# Editing a minibinder against a haloacid dehalogenase

The target was a haloacid dehalogenase from Candidatus Amesbacteria.

Target sequence: MTQAFIFDLSYTLLFPKDDNYSSVLNDLYRSLSGSRENYDFWEFFKLNHELLDIIGALKPRYPLYVFTSGSIHENPVLKVILDQYFTQVFSAQKDNLPKDKSASYIYLSRIIALRPNEILFIDDQPANITAASAAGINAVLYGSFDKIKKYLSVFMK

Starting binder sequence: SPKPVLTLRAARLLVEDARRMGIPEENLRELNEAIEQGKREAGPDGDDADVDLFAGNPDLKRKFVRRFVERVDEHEKQQ

Modelled complex:
């Protein structure tokens, strides 16, 4: 039975403010950080507030985690928000955990102290879903909020 | 130091997993020492006590994780 949830950050919880931007979100973050000493983070990024509302309802009952590729989660205004919802944020870059290798998800299951089949992982990248599934994790592709809402509703009862 | 994310129970399982994947004992020595120190310090929490498995050493953590991922990946390719 599911005992914990892991969410991707880019294109799951955090999106570019410009709907026409479709490239790597961590590259946008790196570009802004390198060219501007201070900028308004929310001018360029937006949160998936609908998903965060569901995550907020899950928080009293389940440990919740983020597994991200880069370092955007370390931005101070974003970190304050993530810390309200999530027990820990794991990073492929910072922790040497490539998201497309099943070994990374085995490692995470040990860190979380749960069997892989007790973890639900949500990510927008099919390769990451395949890797998590190969480790025995229940992995669900984030395609749209409506589909994820329906899937997550069973854990809110 | 970073907040520990591991209980003694979880740390032992991770090291046993690493051993099963063929990581040599010489590369597990510091982790085994941290687990033994954690056991001495655990008190009433027992196996639920937190342990700093990597002794606050980011280089030790990065080397271990890289080696662990490599060994698991190699093991899966042989399946």
């Amino acid at each position: 039975m599911t005992q914990a949830f892991i969410f991707d950050l880019s294109y799951t919880l955090l999106f570019p403010k410009d709907d026409n931007y479709s490239s790597v979100l961590n590259d946008l973050y790196r570009s802004l950080s390198g060219s501007r000493e201070n900028y308004d983070f929310w001018e360029f990024f937006k949160l998936n507030h609908e998903l965060l509302d569901i995550i907020g309802a899950l928080k009293p009952r389940y440990p919740l985690y983020v597994f991200t590729s880069g370092s955007i989660h370390e931005n101070p205004v974003l970190k304050v928000i993530l810390d309200q919802y999530f027990t820990q944020v794991f990073s492929a870059q910072k922790d040497n955990l490539p998201k497309d290798k099943s070994a990374s998800y085995i490692y995470l299951s040990r860190i979380i102290a749960l069997r892989p089949n007790e973890i639900l992982f949500i990510d927008d990248q099919p390769a990451n879903i395949t890797a998590a599934s190969a480790a025995g994790i229940n992995a669900v592709l984030y395609g749209s909020f409506d589909k994820i809402k329906k899937y997550l509703s069973v854990f809110m009862k | 130091s970073p907040k520990p994310v591991l209980t003694l129970r979880a740390a032992r399982l991770l090291v046993e997993d690493a051993r099963r994947m063929g990581i040599p004992e010489e590369n597990l020595r510091e982790l085994n020492e941290a687990i033994e120190q954690g056991k001495r310090e655990a008190g009433p929490d027992g196996d639920d006590a937190d342990v700093d498995l990597f002794a606050g050493n980011p280089d030790l953590k990065r080397k271990f994780v890289r080696r662990f991922v490599e060994r698991v990946d190699e093991h899966e390719k042989q399946q």

All structures and outcomes described here were computed from models of the interface rather than measured.

## Design 1: V5L+R20W+E76Y

V5L+R20W+E76Y was predicted to impair binding, so the starting binder remained the current lead. Binder E76, on helix 3, had hydrogen-bonded to target S102, whereas V5 only grazed target I111 and R20 had no stable partner. The variant could not be placed reliably. Tyrosine may have been too bulky to preserve the hydrogen bond, though the other edits could have contributed.

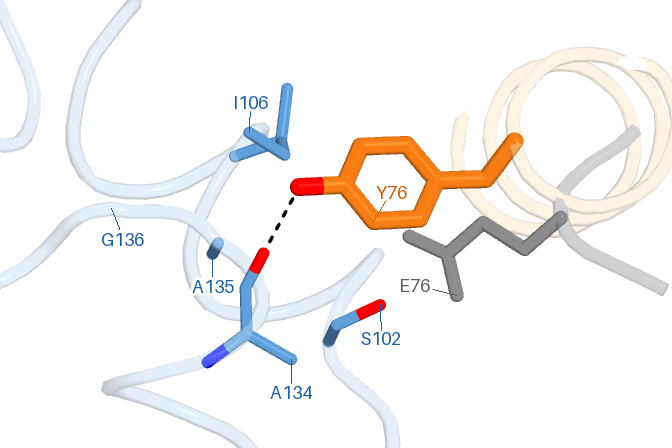
E76Y is shown with target S102, I106 and A134, with the old side chain gray, the new one orange and target residues blue. These views use one predicted model apiece and draw its polar contacts as dashes; only those that persist from model to model count as bonds in the text.

## Design 2: R62Q+R66P+D73E

R62Q+R66P+D73E left predicted binding about unchanged and was not kept. On binder helix 3, position 62 lost its backbone hydrogen bond to target N96, while P66 settled against that residue and the longer E73 reached target K101. Binder F68 and V69 lost contact with target I106 and P98, respectively. Gains and losses may have cancelled.

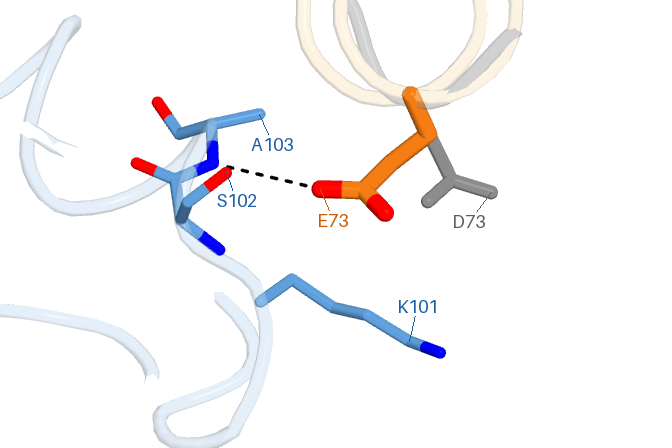
D73E is shown with target K101, S102 and A103.

## Design 3: F54Y+F68K

F54Y+F68K was expected to reduce affinity and was dropped. Binder F54 had only brushed target Y107, but F68 had rested against target I106 and Y107. Charged lysine probably suited that nonpolar surface poorly, although the edits were not separated and the new binding mode was uncertain.

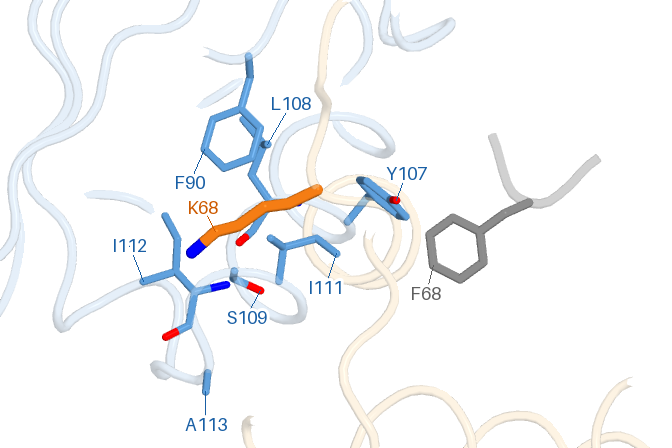
F68K is overlaid on the earlier pose, with target F90, Y107 and I111.

## Design 4: L6F+L14D+E76H

L6F+L14D+E76H was predicted to impair binding and was set aside. All three binder positions had engaged the target: L6 at I111, L14 at Y107 and R110, and E76 at S102. No dependable placement emerged. Replacing an interface leucine with a short, charged aspartate was one plausible cause.

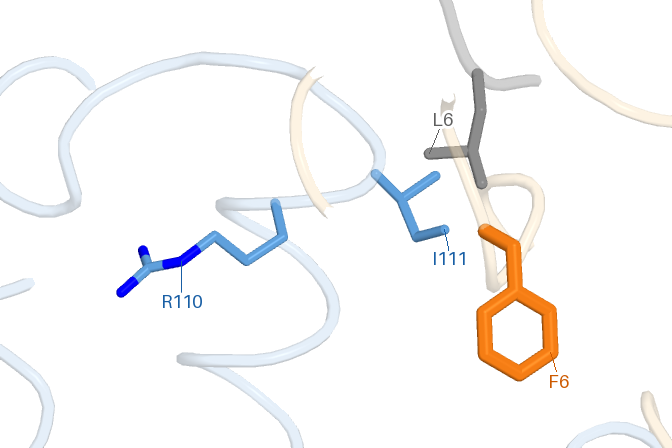
L6F is overlaid on the earlier pose, with target R110 and I111.

## Design 5: L13Q+R66Q

L13Q+R66Q was predicted to improve binding and became the current lead. On binder helix 1, L13 had lacked a consistent partner, but Q13 lay against target R110, where a polar amide may have been a better neighbour. Binder position 66 still skimmed target N96, and binder R62 lost its backbone hydrogen bond there. Neither edit could be credited alone.

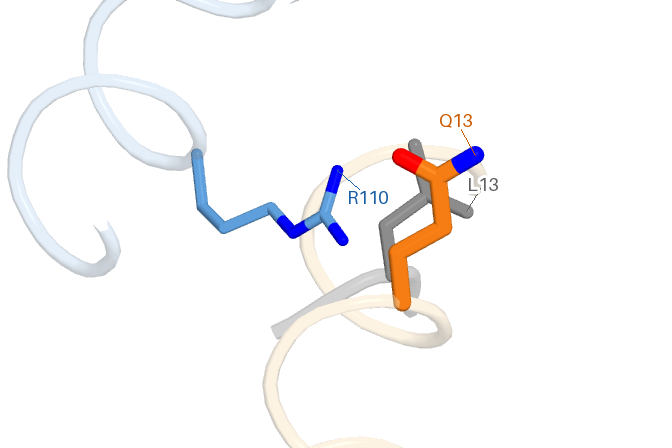
L13Q is shown with target R110.

## Design 6: I23V+A34M

Expected affinity stayed about the same with I23V+A34M, and the pair was not adopted. Neither binder position, 23 in a loop or 34 on helix 2, engaged the target steadily before or after, consistent with the neutral result.

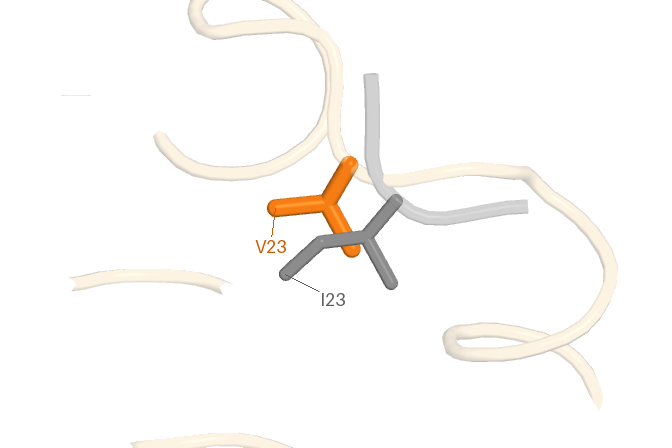
I23V is shown with no target residue close enough to draw.

## Design 7: E41Q+R67F

E41Q+R67F was expected to reduce affinity sharply and was discarded. Binder E41, on helix 2, and R67, on helix 3, had made no lasting target contacts, yet the variant had no reliable placement. The contacts did not explain the loss.

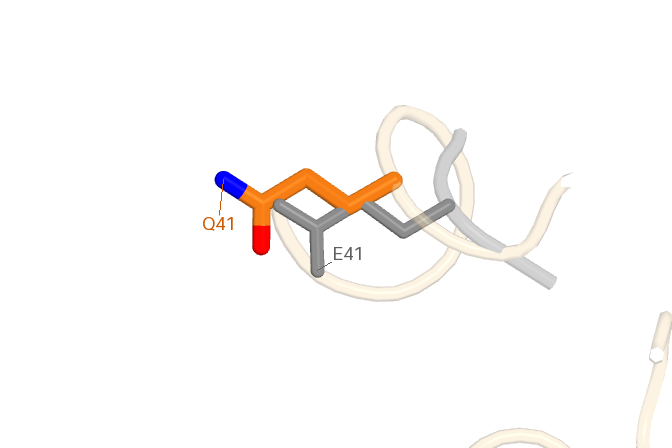
E41Q is shown with no target residue within drawing range.

## Design 8: S1Q+L14E

S1Q+L14E was predicted to impair binding severely, and the current lead stood. Binder S1 had no regular partner, while L14 had nestled against target Y107 and R110. The new arrangement was unresolved. Glutamate might seem a match for arginine, but the site probably favored nonpolar contact with the tyrosine ring and the arginine's hydrocarbon stem.

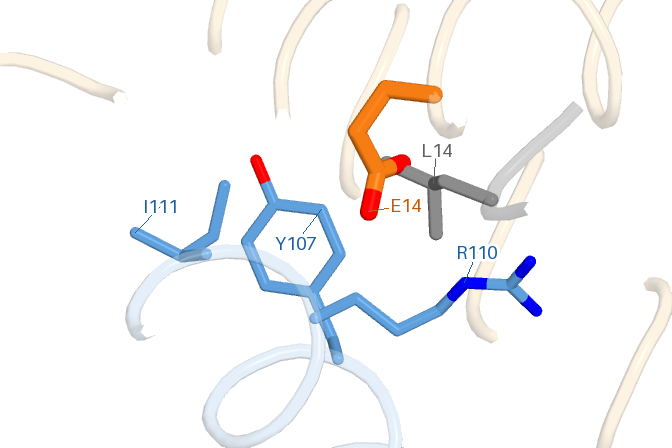
L14E is shown with target Y107, R110 and I111.

## Design 9: R62K+V69A

R62K+V69A was expected to reduce affinity greatly and was not retained. Binder R62 had only grazed target N96, whereas V69 had fitted against target P98 and A103. Alanine may have been too small to fill that space, but without a trustworthy model of the complex, the lysine could not be excluded as a cause.

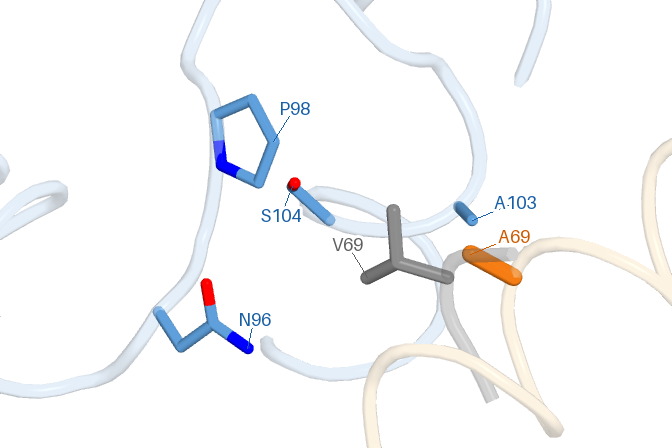
V69A is shown with target N96, P98, A103 and S104.

## Design 10: L14Q+E76L

L14Q+E76L was dropped, as it was predicted to impair binding heavily. It made binder position 14 polar where leucine had met target Y107 and R110, and removed the carboxylate that bonded to target S102. Placement became uncertain. Aspartate, glutamate and glutamine at position 14 had all accompanied losses, suggesting a need for hydrophobicity, though none was tested alone.

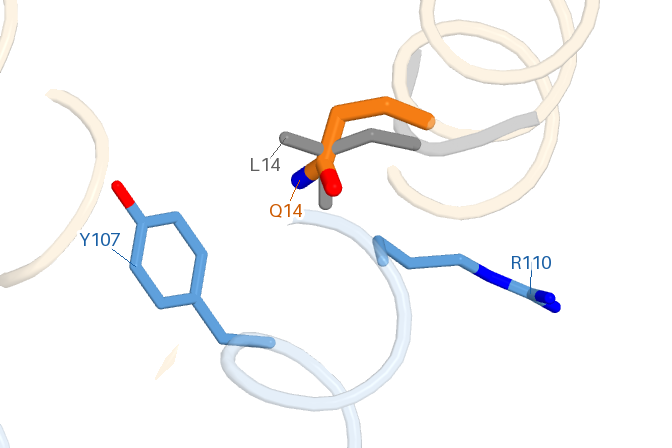
L14Q is overlaid on the earlier pose, with target Y107 and R110.

## Design 11: L6A+Q13N+F64G

L6A+Q13N+F64G was expected to reduce affinity steeply and was rejected. It shortened three binder side chains that had contacted target I111, R110 and Y107, respectively, and left no convincing binding mode. Glycine may also have destabilized helix 3.

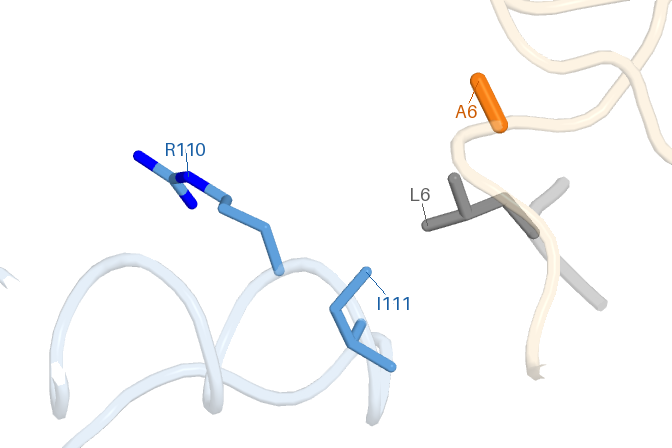
L6A is overlaid on the earlier pose, with target R110 and I111.

## Design 12: L6A+N57D+Q78A

L6A+N57D+Q78A was expected to enhance affinity, and all three edits were carried forward. Binder A6 kept only a light touch on target I111, and positions 57 and 78 still had no steady partners. Elsewhere, binder R62 gained contact with target K94 and regained its backbone hydrogen bond to target N96, which binder Q66 now also pressed against. Binder F68 lost contact with target I106. The benefit may therefore have been indirect. L6A was tolerated here, pointing toward Q13N or F64G as the problem in design 11.

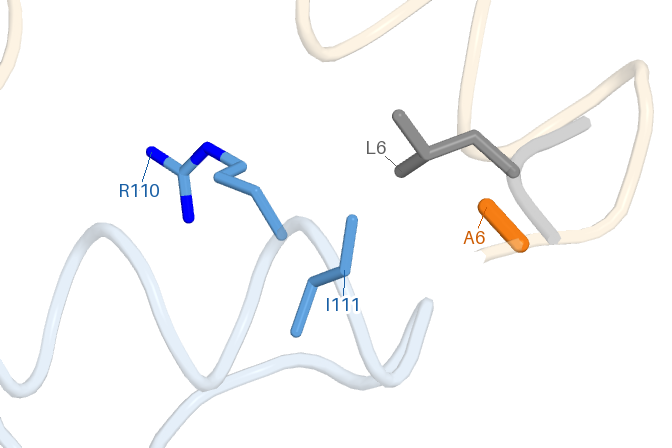
L6A is shown with target R110 and I111.

## Design 13: K3L+F64S

K3L+F64S was predicted to impair binding greatly and was not kept. Binder K3 and F64 had made only glancing contacts with target T87 and Y107, respectively, too little to explain why the variant could not be placed reliably. Both F64G and F64S accompanied large losses, so the ring may have supported the binder's own fold.

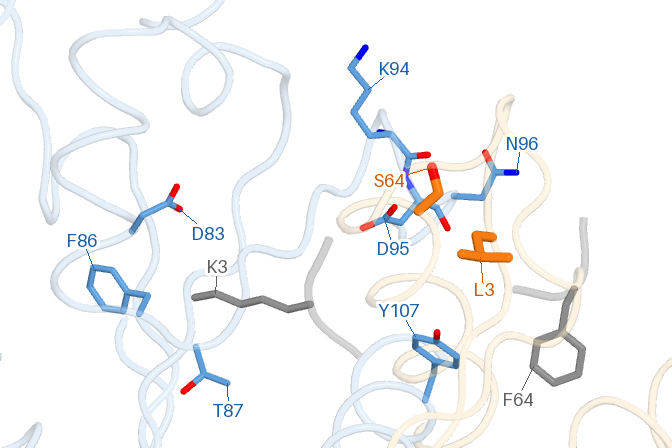
K3L+F64S is overlaid on the earlier pose, with target T87, N96 and Y107.

## Design 14: R62K+Q66S

R62K+Q66S was expected to reduce affinity, leaving the current lead in place. Binder R62 had hydrogen-bonded to the backbone of target Q93 and K94, and also to target N96. Lysine kept contact and a backbone hydrogen bond with N96 but lost the other bonds, while the shorter binder S66 scarcely reached N96. A single amino group probably could not replace arginine's branched set of donors.

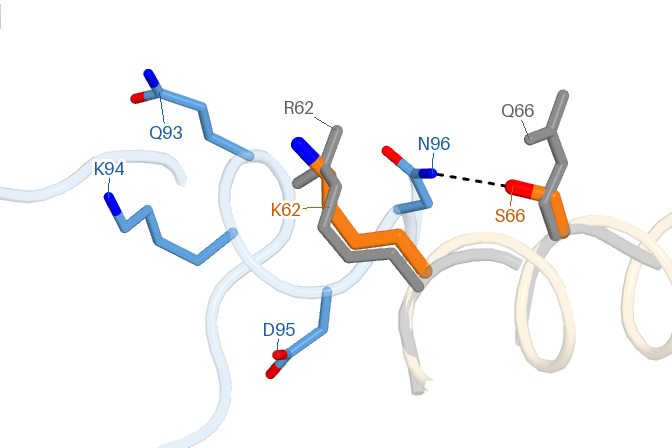
R62K+Q66S is shown with target Q93, K94, D95 and N96.

## Design 15: V5S+M21L

Predicted to improve binding, V5S+M21L became the current lead. In the binder's N-terminal loop, V5 had leaned on target I111, whereas S5 only brushed target Q88 and I111. Binder position 21, on helix 1, had no steady target contact in either form. These contacts did not account for the gain.

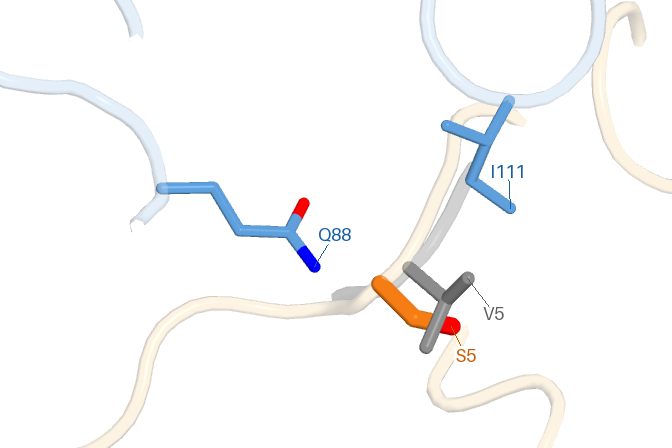
V5S is shown with target Q88 and I111.

## Design 16: A34M+R67F

A34M+R67F was expected to enhance affinity greatly and was adopted. Neither binder position held a target contact before or after, but the binder shifted. Its P4 gained contacts with target Y65, Q88 and F90. Binder A10 left target A113, binder K61 lost its salt bridge to target D95, and binder R62 lost its bond to the target Q93 backbone.

The edits may have altered how the binder's helices fitted together. On an earlier lead, A34M had been neutral alongside I23V, and R67F had accompanied a large loss alongside E41Q, so the benefit appeared to depend on context.

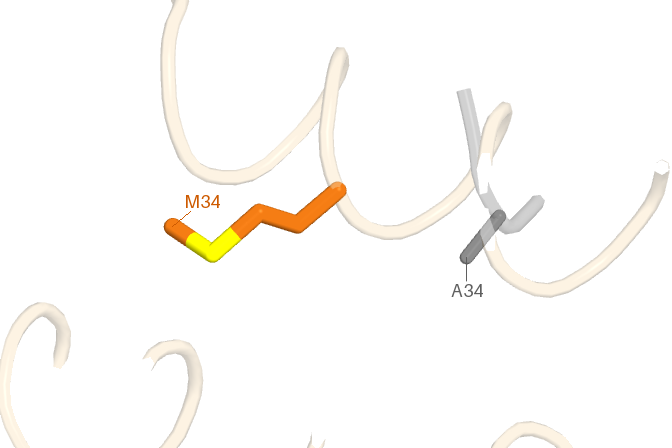
A34M is shown with the old binder overlaid on the new pose and no target residue close enough to draw.

## Design 17: P4W+D17E

P4W+D17E was predicted to impair binding severely and was discarded. Binder P4 had sat among target Y65, Q88, F90, I111 and I112; tryptophan, perhaps too large, held none of these contacts. On binder helix 1, E17 still met target I106 but lacked the salt bridge from D17 to target R110. That arginine also lost contact with binder A10, though it gained a hydrogen bond from binder Q13. Either edit could have driven the loss.

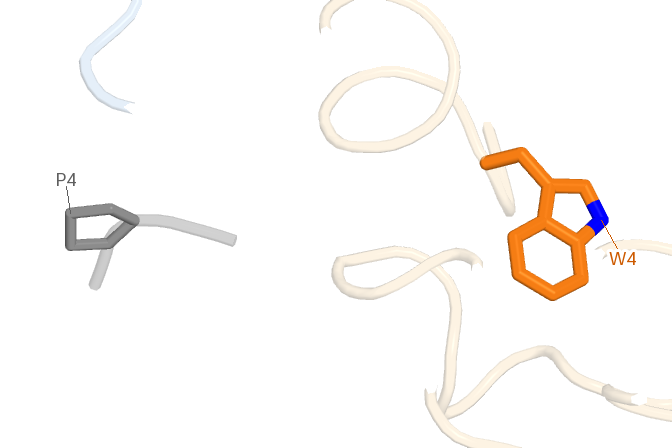
P4W is shown with the old binder overlaid on the new pose and no target residue within drawing range.

## The final design and what the target favored

Design 16 was the best overall, with far better predicted binding than the start. It carried V5S+L6A+L13Q+M21L+A34M+N57D+R66Q+R67F+Q78A.

Final sequence: SPKPSATLRAARQLVEDARRLGIPEENLRELNEMIEQGKREAGPDGDDADVDLFAGDPDLKRKFVQFFVERVDEHEKAQ

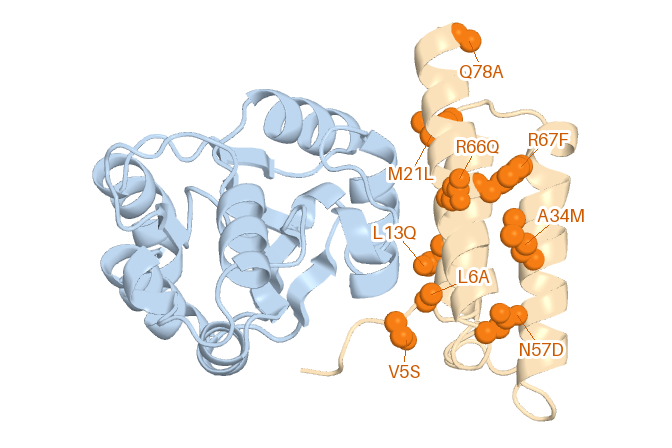
The final complex is shown with the target pale blue, the binder pale orange and side chains that differ from the start as orange spheres.

The predictions favored a nonpolar centre: binder L14 against target I106, Y107 and R110, and binder V65, F68, V69 and V72 across the surface formed by target L97, P98, A103, I106 and Y107. A compact proline at binder position 4 suited the patch around target Y65 and F90.

Around this centre, they favored specific polar partners. Binder Q13 and D17 met target R110, binder R62 hydrogen-bonded to target K94 and N96, and binder D73 and E76 paired with target K101 and S102, respectively.

The predictions disfavored polar residues at binder position 14, lysine at 62 or 68, small residues at 64 or 69, replacement of E76, and P4W+D17E, although each of these inferences rested on combined edits. Positions without direct target contacts also mattered, as both a large predicted gain and a large predicted loss came from edits there.